User: The target is the quinol monooxygenase YgiN from Thermoactinomycetaceae, and the binder is a nanobody.
Target sequence: MNTHFGMYVKFTSHKGKRDLLVKELLTAAKNLQSIEGCLLYIINSSSSDENTVWVTEVWESPEAHKASLLLEESKAAIERAKNLIISVESIELSTIGGKGL
Starting nanobody sequence: QVQLVESGGGLVQPGGSLRLSCAASGSTSNILGVGWYRQAPGEQRESVASMFSHISIDYADSVKGRFTISRDNAKNTVALQMNSLKPEDTAVYYCHAEKSVDEGLVDYWGQGTQVTVSS

This is the structural model for those sequences.
């Protein structure tokens, strides 16, 4: 079975800044539409914590994810967003498959 | 307070390699950005490599393909692998960290480590 590189990423925003962070993350997701190695990039607001955003990511490989770190569009989005963020945490996953993939 | 301590500098011949390391201690939670800057005599301090969490990496054009930044969160260390060194890379190299606090981002700097590339 061929697996992919998955991540759950938790962003914790400063109080009152979650919607602005979501806007920046949606811009990042739009820029990733042309990136073949990115299979899924979904932004989710937490229903229970007003300062939490979860991102579900799937990449063809860890190397594809690593290459994305160098994209100029991603750097620009982070520069606009970094003062909105308290913390970033992630869980690496081996994505086996599912609907949407 | 965050304390940053660099190591790994020294004298190396052109074409050689060095690995710089930066150990972070103190209140190291919520360090979002890390990086390396350098300053040659009579010049402004310039960014060499920076990393925001595991999300983006940026390199100065003059070092792309030769230098690699990496971060080990378990050890609270940041490294700079420097390959194919040139005399133009001679400088004091500074570790840099950006920590998120209630008022925004706070910068921390190490004291620097000398890298000299000379025949």
All structures and outcomes here are computed by a structure prediction model; no assay has measured binding. The starting nanobody is the first reference. What happens in the mutant that combines L32Q, S53G and V101K?

Model: The combination is predicted to be severely damaging, so the reference stays unchanged. Counting residues sequentially along each chain, the nanobody's L32 lies in CDR1 against the target's I85, I86 and S87. S53, in CDR2, rests on the target's V88, while V101, in CDR3, only grazes H14. In the mutant, the model finds no placement it trusts, so the new side chains have no contacts to interpret. Polar glutamine may suit the apolar surface around I85 and I86 poorly, but the three mutations are not separated.

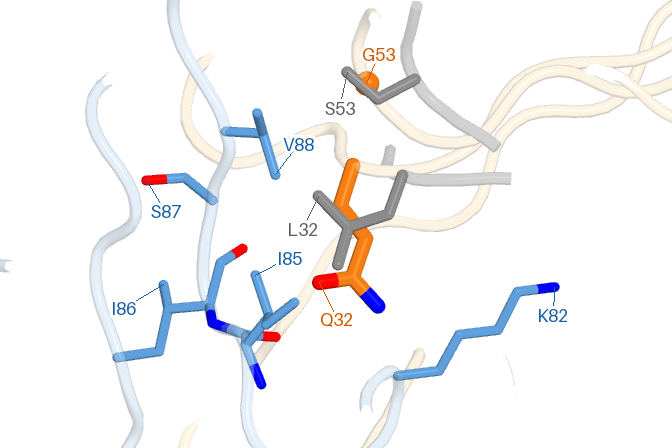
L32Q and S53G near the target's K82, I85, I86, S87 and V88, with the old side chains gray, the new ones orange and the target's residues blue. Only one of the repeated predictions is pictured each time, with dashes for its possible hydrogen bonds; a bond that most other predictions lack is treated as absent in the text.

User: Take the CDR2 mutation I57A on its own. What does it do?

Model: I57A is inferior to the reference by the score and is not kept. I57 does two jobs: its backbone hydrogen-bonds with the backbone of the target's L69, and its side chain lies against L69 and L70. Alanine keeps the backbone bond but loses the side-chain packing. The likely reason is size: alanine offers much less apolar surface to these two leucines.

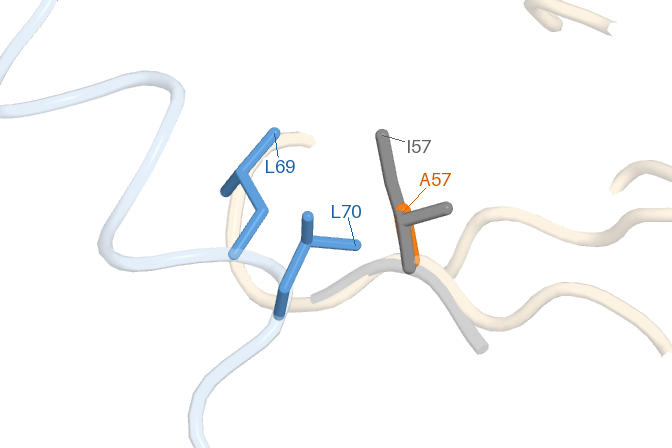
I57A beside the target's L69 and L70.

User: And I55E, also in CDR2?

Model: This one is predicted to impair binding greatly, and the reference keeps I55. That isoleucine sits among the target's F11, I78 and V88, an apolar group. With glutamate there, the model no longer gives a reliable placement. A plausible explanation is that a charged side chain is costly to bury among apolar neighbors.

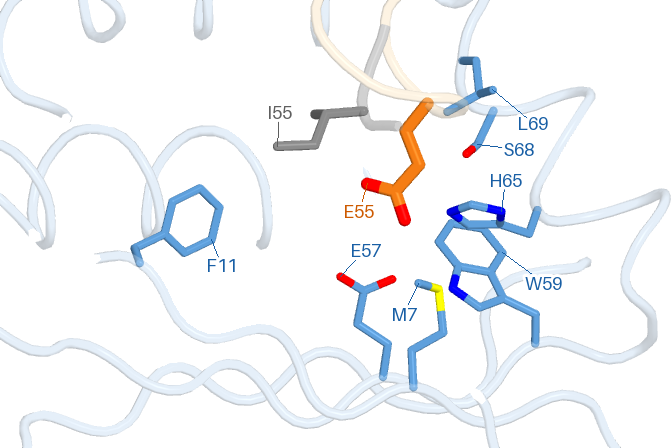
I55E laid onto the earlier design's pose, near the target's M7, F11, E57, W59, H65, S68 and L69.

User: Next is S56P. The serine is in the same loop; how does proline fare?

Model: Much worse than the reference by the score, so S56 remains. The serine makes only light contact with the target's L69, K75 and I78, and losing those touches hardly seems enough to explain the result. The mutant again lacks a dependable pose. Proline's rigidity may disturb the CDR2 backbone, though the contacts cannot confirm that.

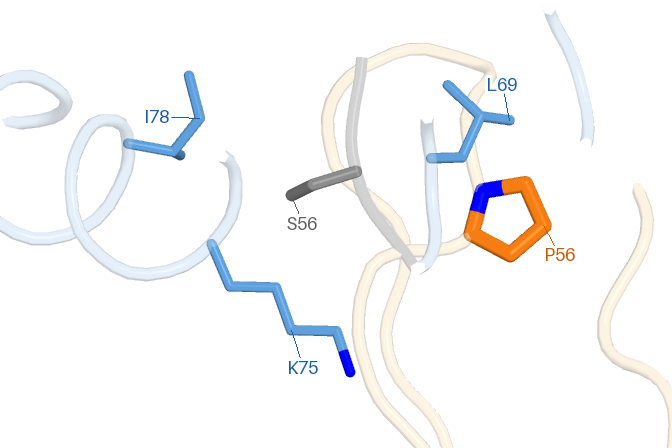
S56P laid onto the earlier design's pose, near the target's L69, K75 and I78.

User: What about a mutant with S53Y, D58S and L105I together?

Model: Together they are predicted to improve binding, and all three enter the reference. S53 touches only the target's V88; Y53 reaches V88, E89 and S90, and its side chain hydrogen-bonds to both the backbone and side chain of S90. D58 gives up its salt bridge with the target's K75, but S58 still rests against that lysine. In CDR3, I105 keeps L105's contact with K82. Elsewhere, S100 loses a hydrogen bond to H14. The larger tyrosine surface is a likely contributor, but the gain belongs to the set.

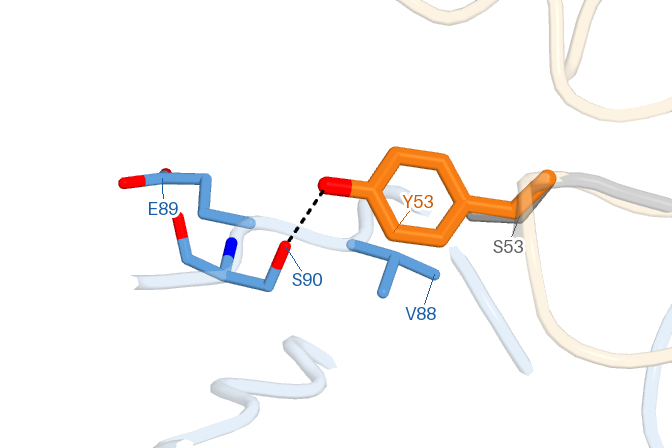
S53Y beside the target's V88, E89 and S90.

User: With those three in place, what does H54K do?

Model: H54K is superior to the reference by the score, and K54 is carried forward. In this reference, H54 lightly touches the target's H65 and L69. K54 instead forms a salt bridge with E92. Pairing opposite charges probably helps, and the gain comes despite lost contacts elsewhere: L32 with I85, and S56 with I78.

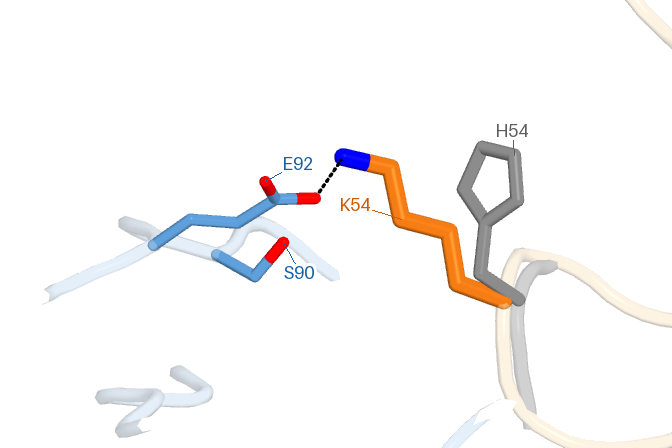
H54K near the target's S90 and E92.

User: Position 53 now holds tyrosine. How does Y53W compare?

Model: The swap is predicted to be damaging, so Y53 stays. Tryptophan still lies on the target's V88 and E89, but it loses the contact with S90 and both hydrogen bonds there. L32 regains contact with I85, which evidently does not compensate. Poorer engagement of S90 is the likely cost; this mutant cannot say whether the packing or the hydrogen bonds matter more.

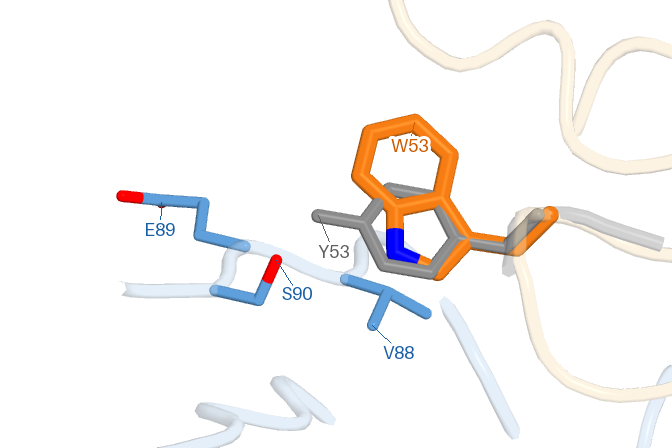
Y53W beside the target's V88, E89 and S90.

User: In CDR3, what follows from S100L?

Model: A large predicted loss of binding follows, and S100 is retained. The serine side chain hydrogen-bonds to the target's H14 and to the backbone of I85, and it also rests on I86. Leucine cannot make those hydrogen bonds, and it is bulkier; either could explain why the model loses confidence in the pose.

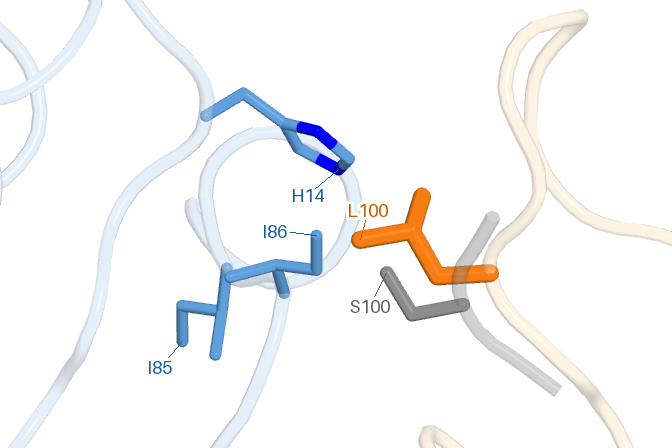
S100L laid onto the earlier design's pose, near the target's H14, I85 and I86.

User: Back in CDR1, what does L32E do as a single mutation?

Model: L32E is far inferior by the score, and the reference keeps L32. The leucine currently lies against the target's S87 and V88. With glutamate, no trustworthy placement emerges. Putting a charge where an apolar side chain meets V88 is probably unfavorable. Here, unlike in the earlier L32Q combination, the damage can be assigned to position 32 alone.

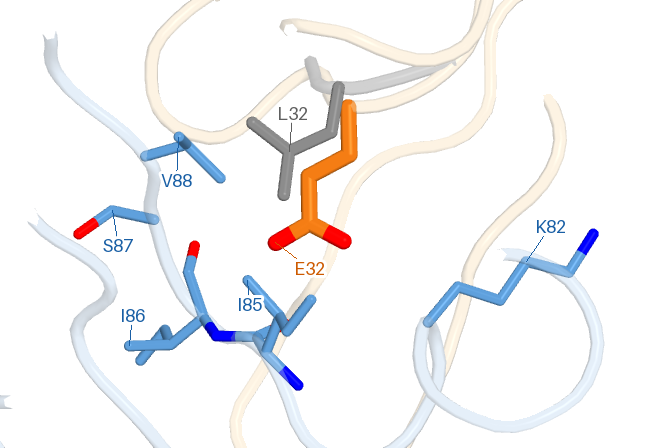
L32E laid onto the earlier design's pose, near the target's K82, I85, I86, S87 and V88.

User: Could K54 be replaced by a neutral polar residue, as in K54N?

Model: K54N is predicted to impair binding, so K54 stays. The salt bridge with the target's E92 disappears, and N54 only brushes H65 and L69, much as H54 did. Asparagine is shorter and uncharged, so the missing charge pair is a reasonable explanation, and it agrees with the result for H54K.

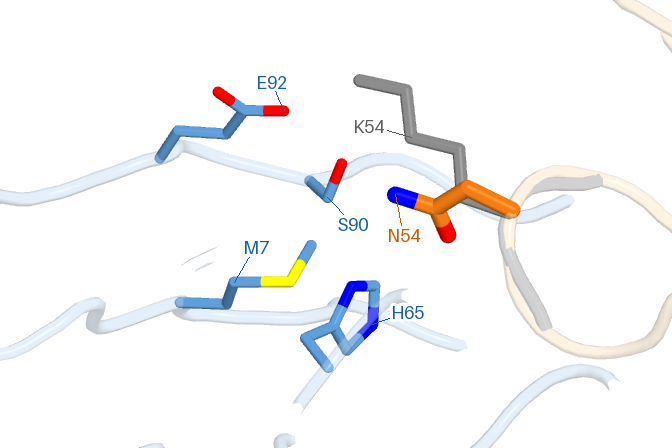
K54N near the target's M7, H65, S90 and E92.

User: F52 is aromatic already. What does F52W change?

Model: It is predicted to be advantageous, and W52 joins the reference. F52 contacts the target's I78, K82 and I85; W52 keeps all three and adds V88. The broader aromatic surface is the likely benefit. A hydrogen bond between S58 and the target's K75 is lost, without cancelling the predicted gain.

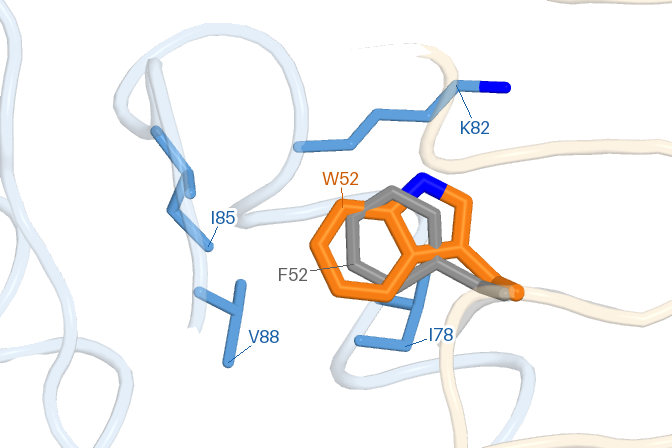
F52W among the target's I78, K82, I85 and V88.

User: Position 56 did poorly with proline. Does S56G behave differently?

Model: S56G still scores below the reference, though the drop is smaller than with proline, and S56 remains. The serine now rests on the target's S74; glycine leaves only faint touches on L69 and I78. Losing the small side chain, and perhaps gaining backbone flexibility, may account for the result.

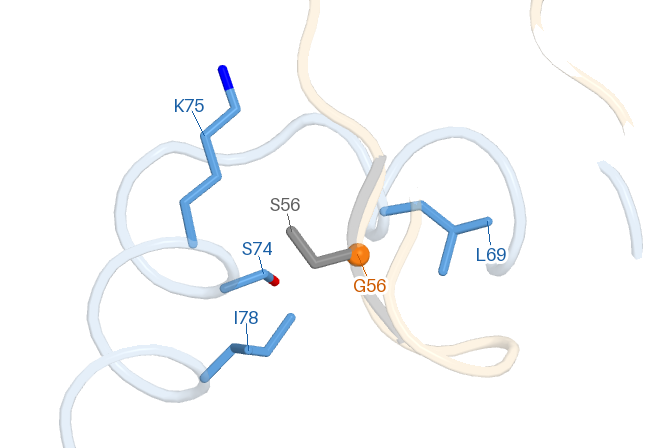
S56G near the target's L69, S74, K75 and I78.

User: Now a triple mutant: L32F, S58R and Y59V.

Model: The triple is predicted to be highly damaging, and none of it is kept. In the reference, L32 meets the target's V88, S58 meets K75 and Y59 meets L70. The nanobody shifts on the target, and none of the three replacements holds a steady contact. W52 also loses I78, S56 loses S74, and S100 loses its hydrogen bond to the backbone of I85. Arginine near K75 could add charge repulsion, but the mutations cannot be judged separately.

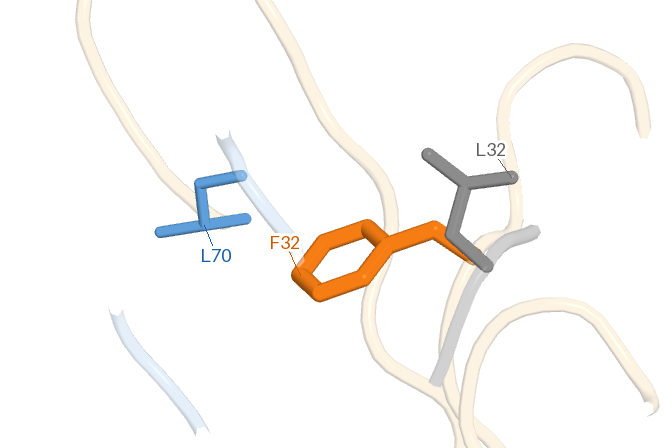
L32F, with the earlier binder laid onto the new pose, and the target's L70.

User: What if position 58 changes alone, to valine: S58V?

Model: S58V is tolerated, scoring about level with the reference, which keeps S58. Both side chains rest on the target's K75. The unchanged contact fits the unchanged score and suggests that a hydroxyl is not essential here.

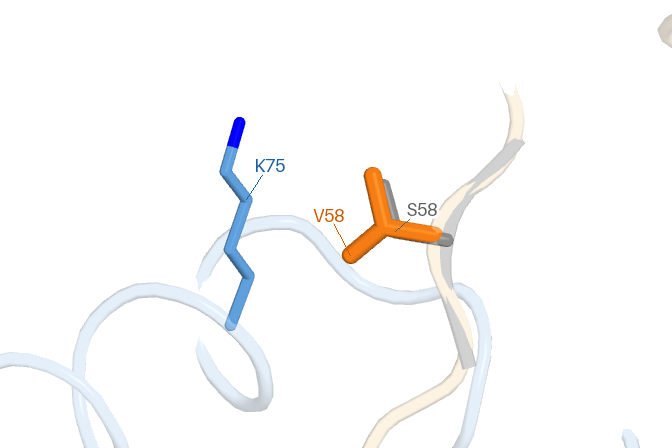
S58V beside the target's K75.

User: And L32I, S58G and D102E together?

Model: This mutant falls far below the reference, so all three are dropped. I32 moves from the target's V88 to K82, G58 loses steady contact with K75, and E102 touches H14 as faintly as D102 did. New contacts appear, including a salt bridge between the nanobody's K64 and the target's E72, but Y53 loses S90, I55 loses I78 and S56 loses S74. That wider loss of packing may explain the result; no single mutation can be blamed.

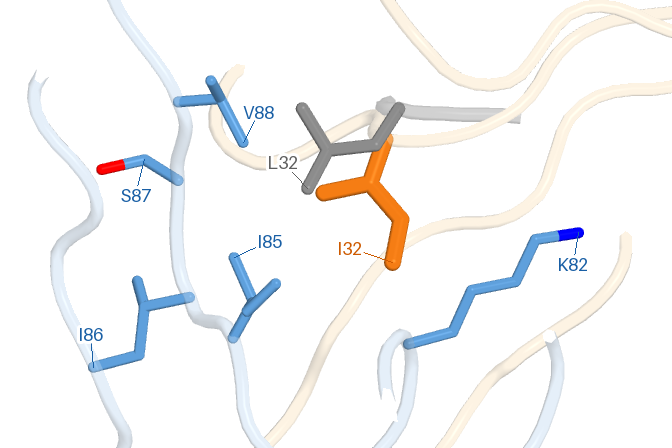
L32I near the target's K82, I85, I86, S87 and V88.

User: Y53F removes only the tyrosine's hydroxyl. What does that do?

Model: Binding is predicted to be essentially unchanged, and the reference retains Y53. F53 loses both hydrogen bonds to the target's S90 but still lies on V88, E89 and S90. The aromatic packing therefore seems to matter more than those bonds, which also fits Y53W, where contact with S90 is lost.

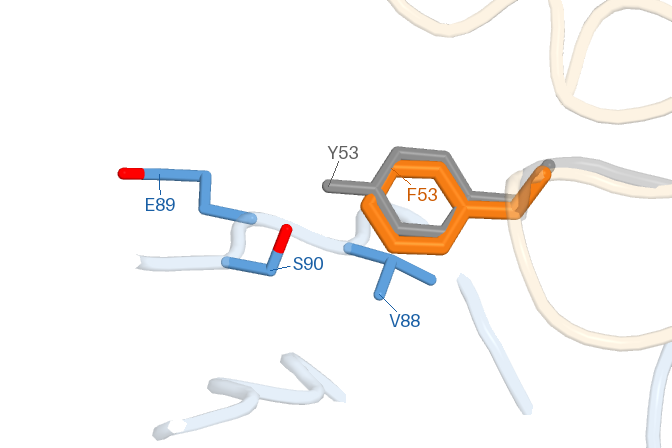
Y53F beside the target's V88, E89 and S90.

User: Is S58N equally neutral?

Model: Yes, S58N is tolerated, with no meaningful change in the score, and S58 stays. Asparagine keeps the contact with the target's K75. Like valine, it suggests that this position accepts different modest-sized side chains.

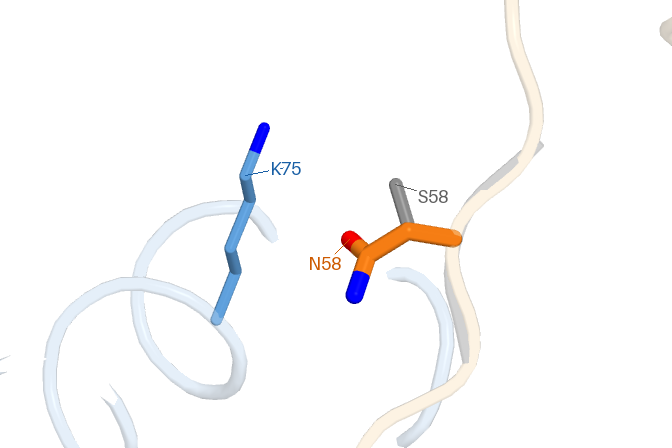
S58N beside the target's K75.

User: What about L32Y, I55Y and S100I in one mutant?

Model: The set is predicted to be strongly damaging, and the reference is unchanged. It replaces L32 on the target's V88, I55 on F11 and I78, and S100, which rests on I86 and hydrogen-bonds to the backbone of I85. No reliable pose results. Isoleucine at 100 cannot make that side-chain hydrogen bond, and tyrosine at 55 may be too bulky, but the shares of the damage remain unknown.

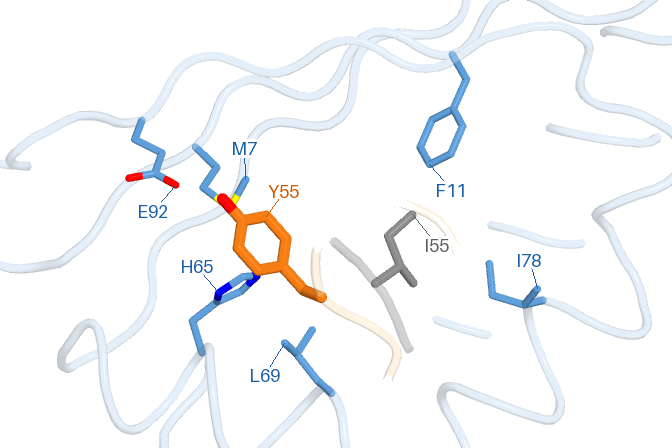
I55Y laid onto the earlier design's pose, near the target's M7, F11, H65, L69, I78 and E92.

User: Which design is best overall?

Model: The best is the reference carrying S53Y, D58S, L105I, H54K and F52W, predicted to be far superior to the starting nanobody.
Final nanobody sequence: QVQLVESGGGLVQPGGSLRLSCAASGSTSNILGVGWYRQAPGEQRESVASMWYKISISYADSVKGRFTISRDNAKNTVALQMNSLKPEDTAVYYCHAEKSVDEGIVDYWGQGTQVTVSS

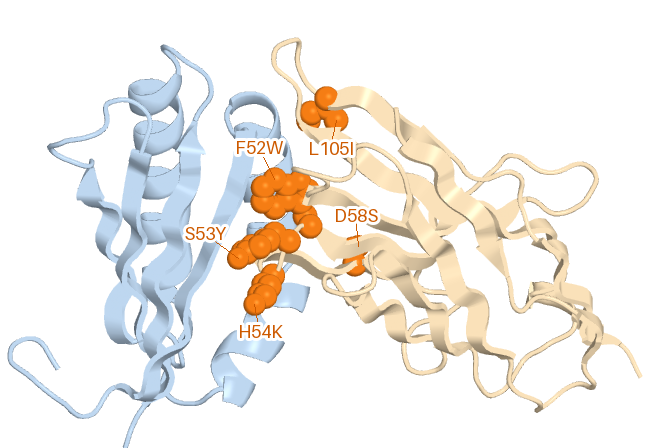
The whole final complex, with the target pale blue, the nanobody pale orange and the side chains that differ from the start shown as orange spheres.

User: So what does this target want from a binder?

Model: The predictions favor a mostly apolar CDR2 surface with a few well-placed polar contacts. At 52, a broad aromatic works best: tryptophan outscores phenylalanine while covering the target's I78, K82, I85 and V88. At 53, tyrosine and phenylalanine are equivalent, so aromatic contact reaching S90 appears more important than the hydroxyl; tryptophan is worse.

I55 suits the apolar site formed by F11 and I78, and glutamate there should be avoided. I57 needs more bulk than alanine to cover L69 and L70. In CDR1, leucine is the safest choice at 32. Glutamate is clearly harmful there, whereas glutamine, phenylalanine, isoleucine and tyrosine failed only in combinations, so their own effects are uncertain.

Lysine at 54 is favored over histidine and asparagine, probably through its charge pairing with E92, although that bridge does not stand out among the final complex's contacts. Serine at 56 is preferred to glycine and strongly preferred to proline. Serine at 100 combines small size with a hydrogen bond to the backbone of I85; leucine is harmful there.

Position 58 is more forgiving: serine, valine and asparagine all keep contact with K75 and score alike. Glycine and arginine there remain unresolved, having appeared only in failed combinations. E98's salt bridge with K82 and Y59's contact with L70 also belong to the final interface, but neither position has been tested alone. The predictions favor preserving these contacts and avoiding charge in the apolar sites or added bulk at S100.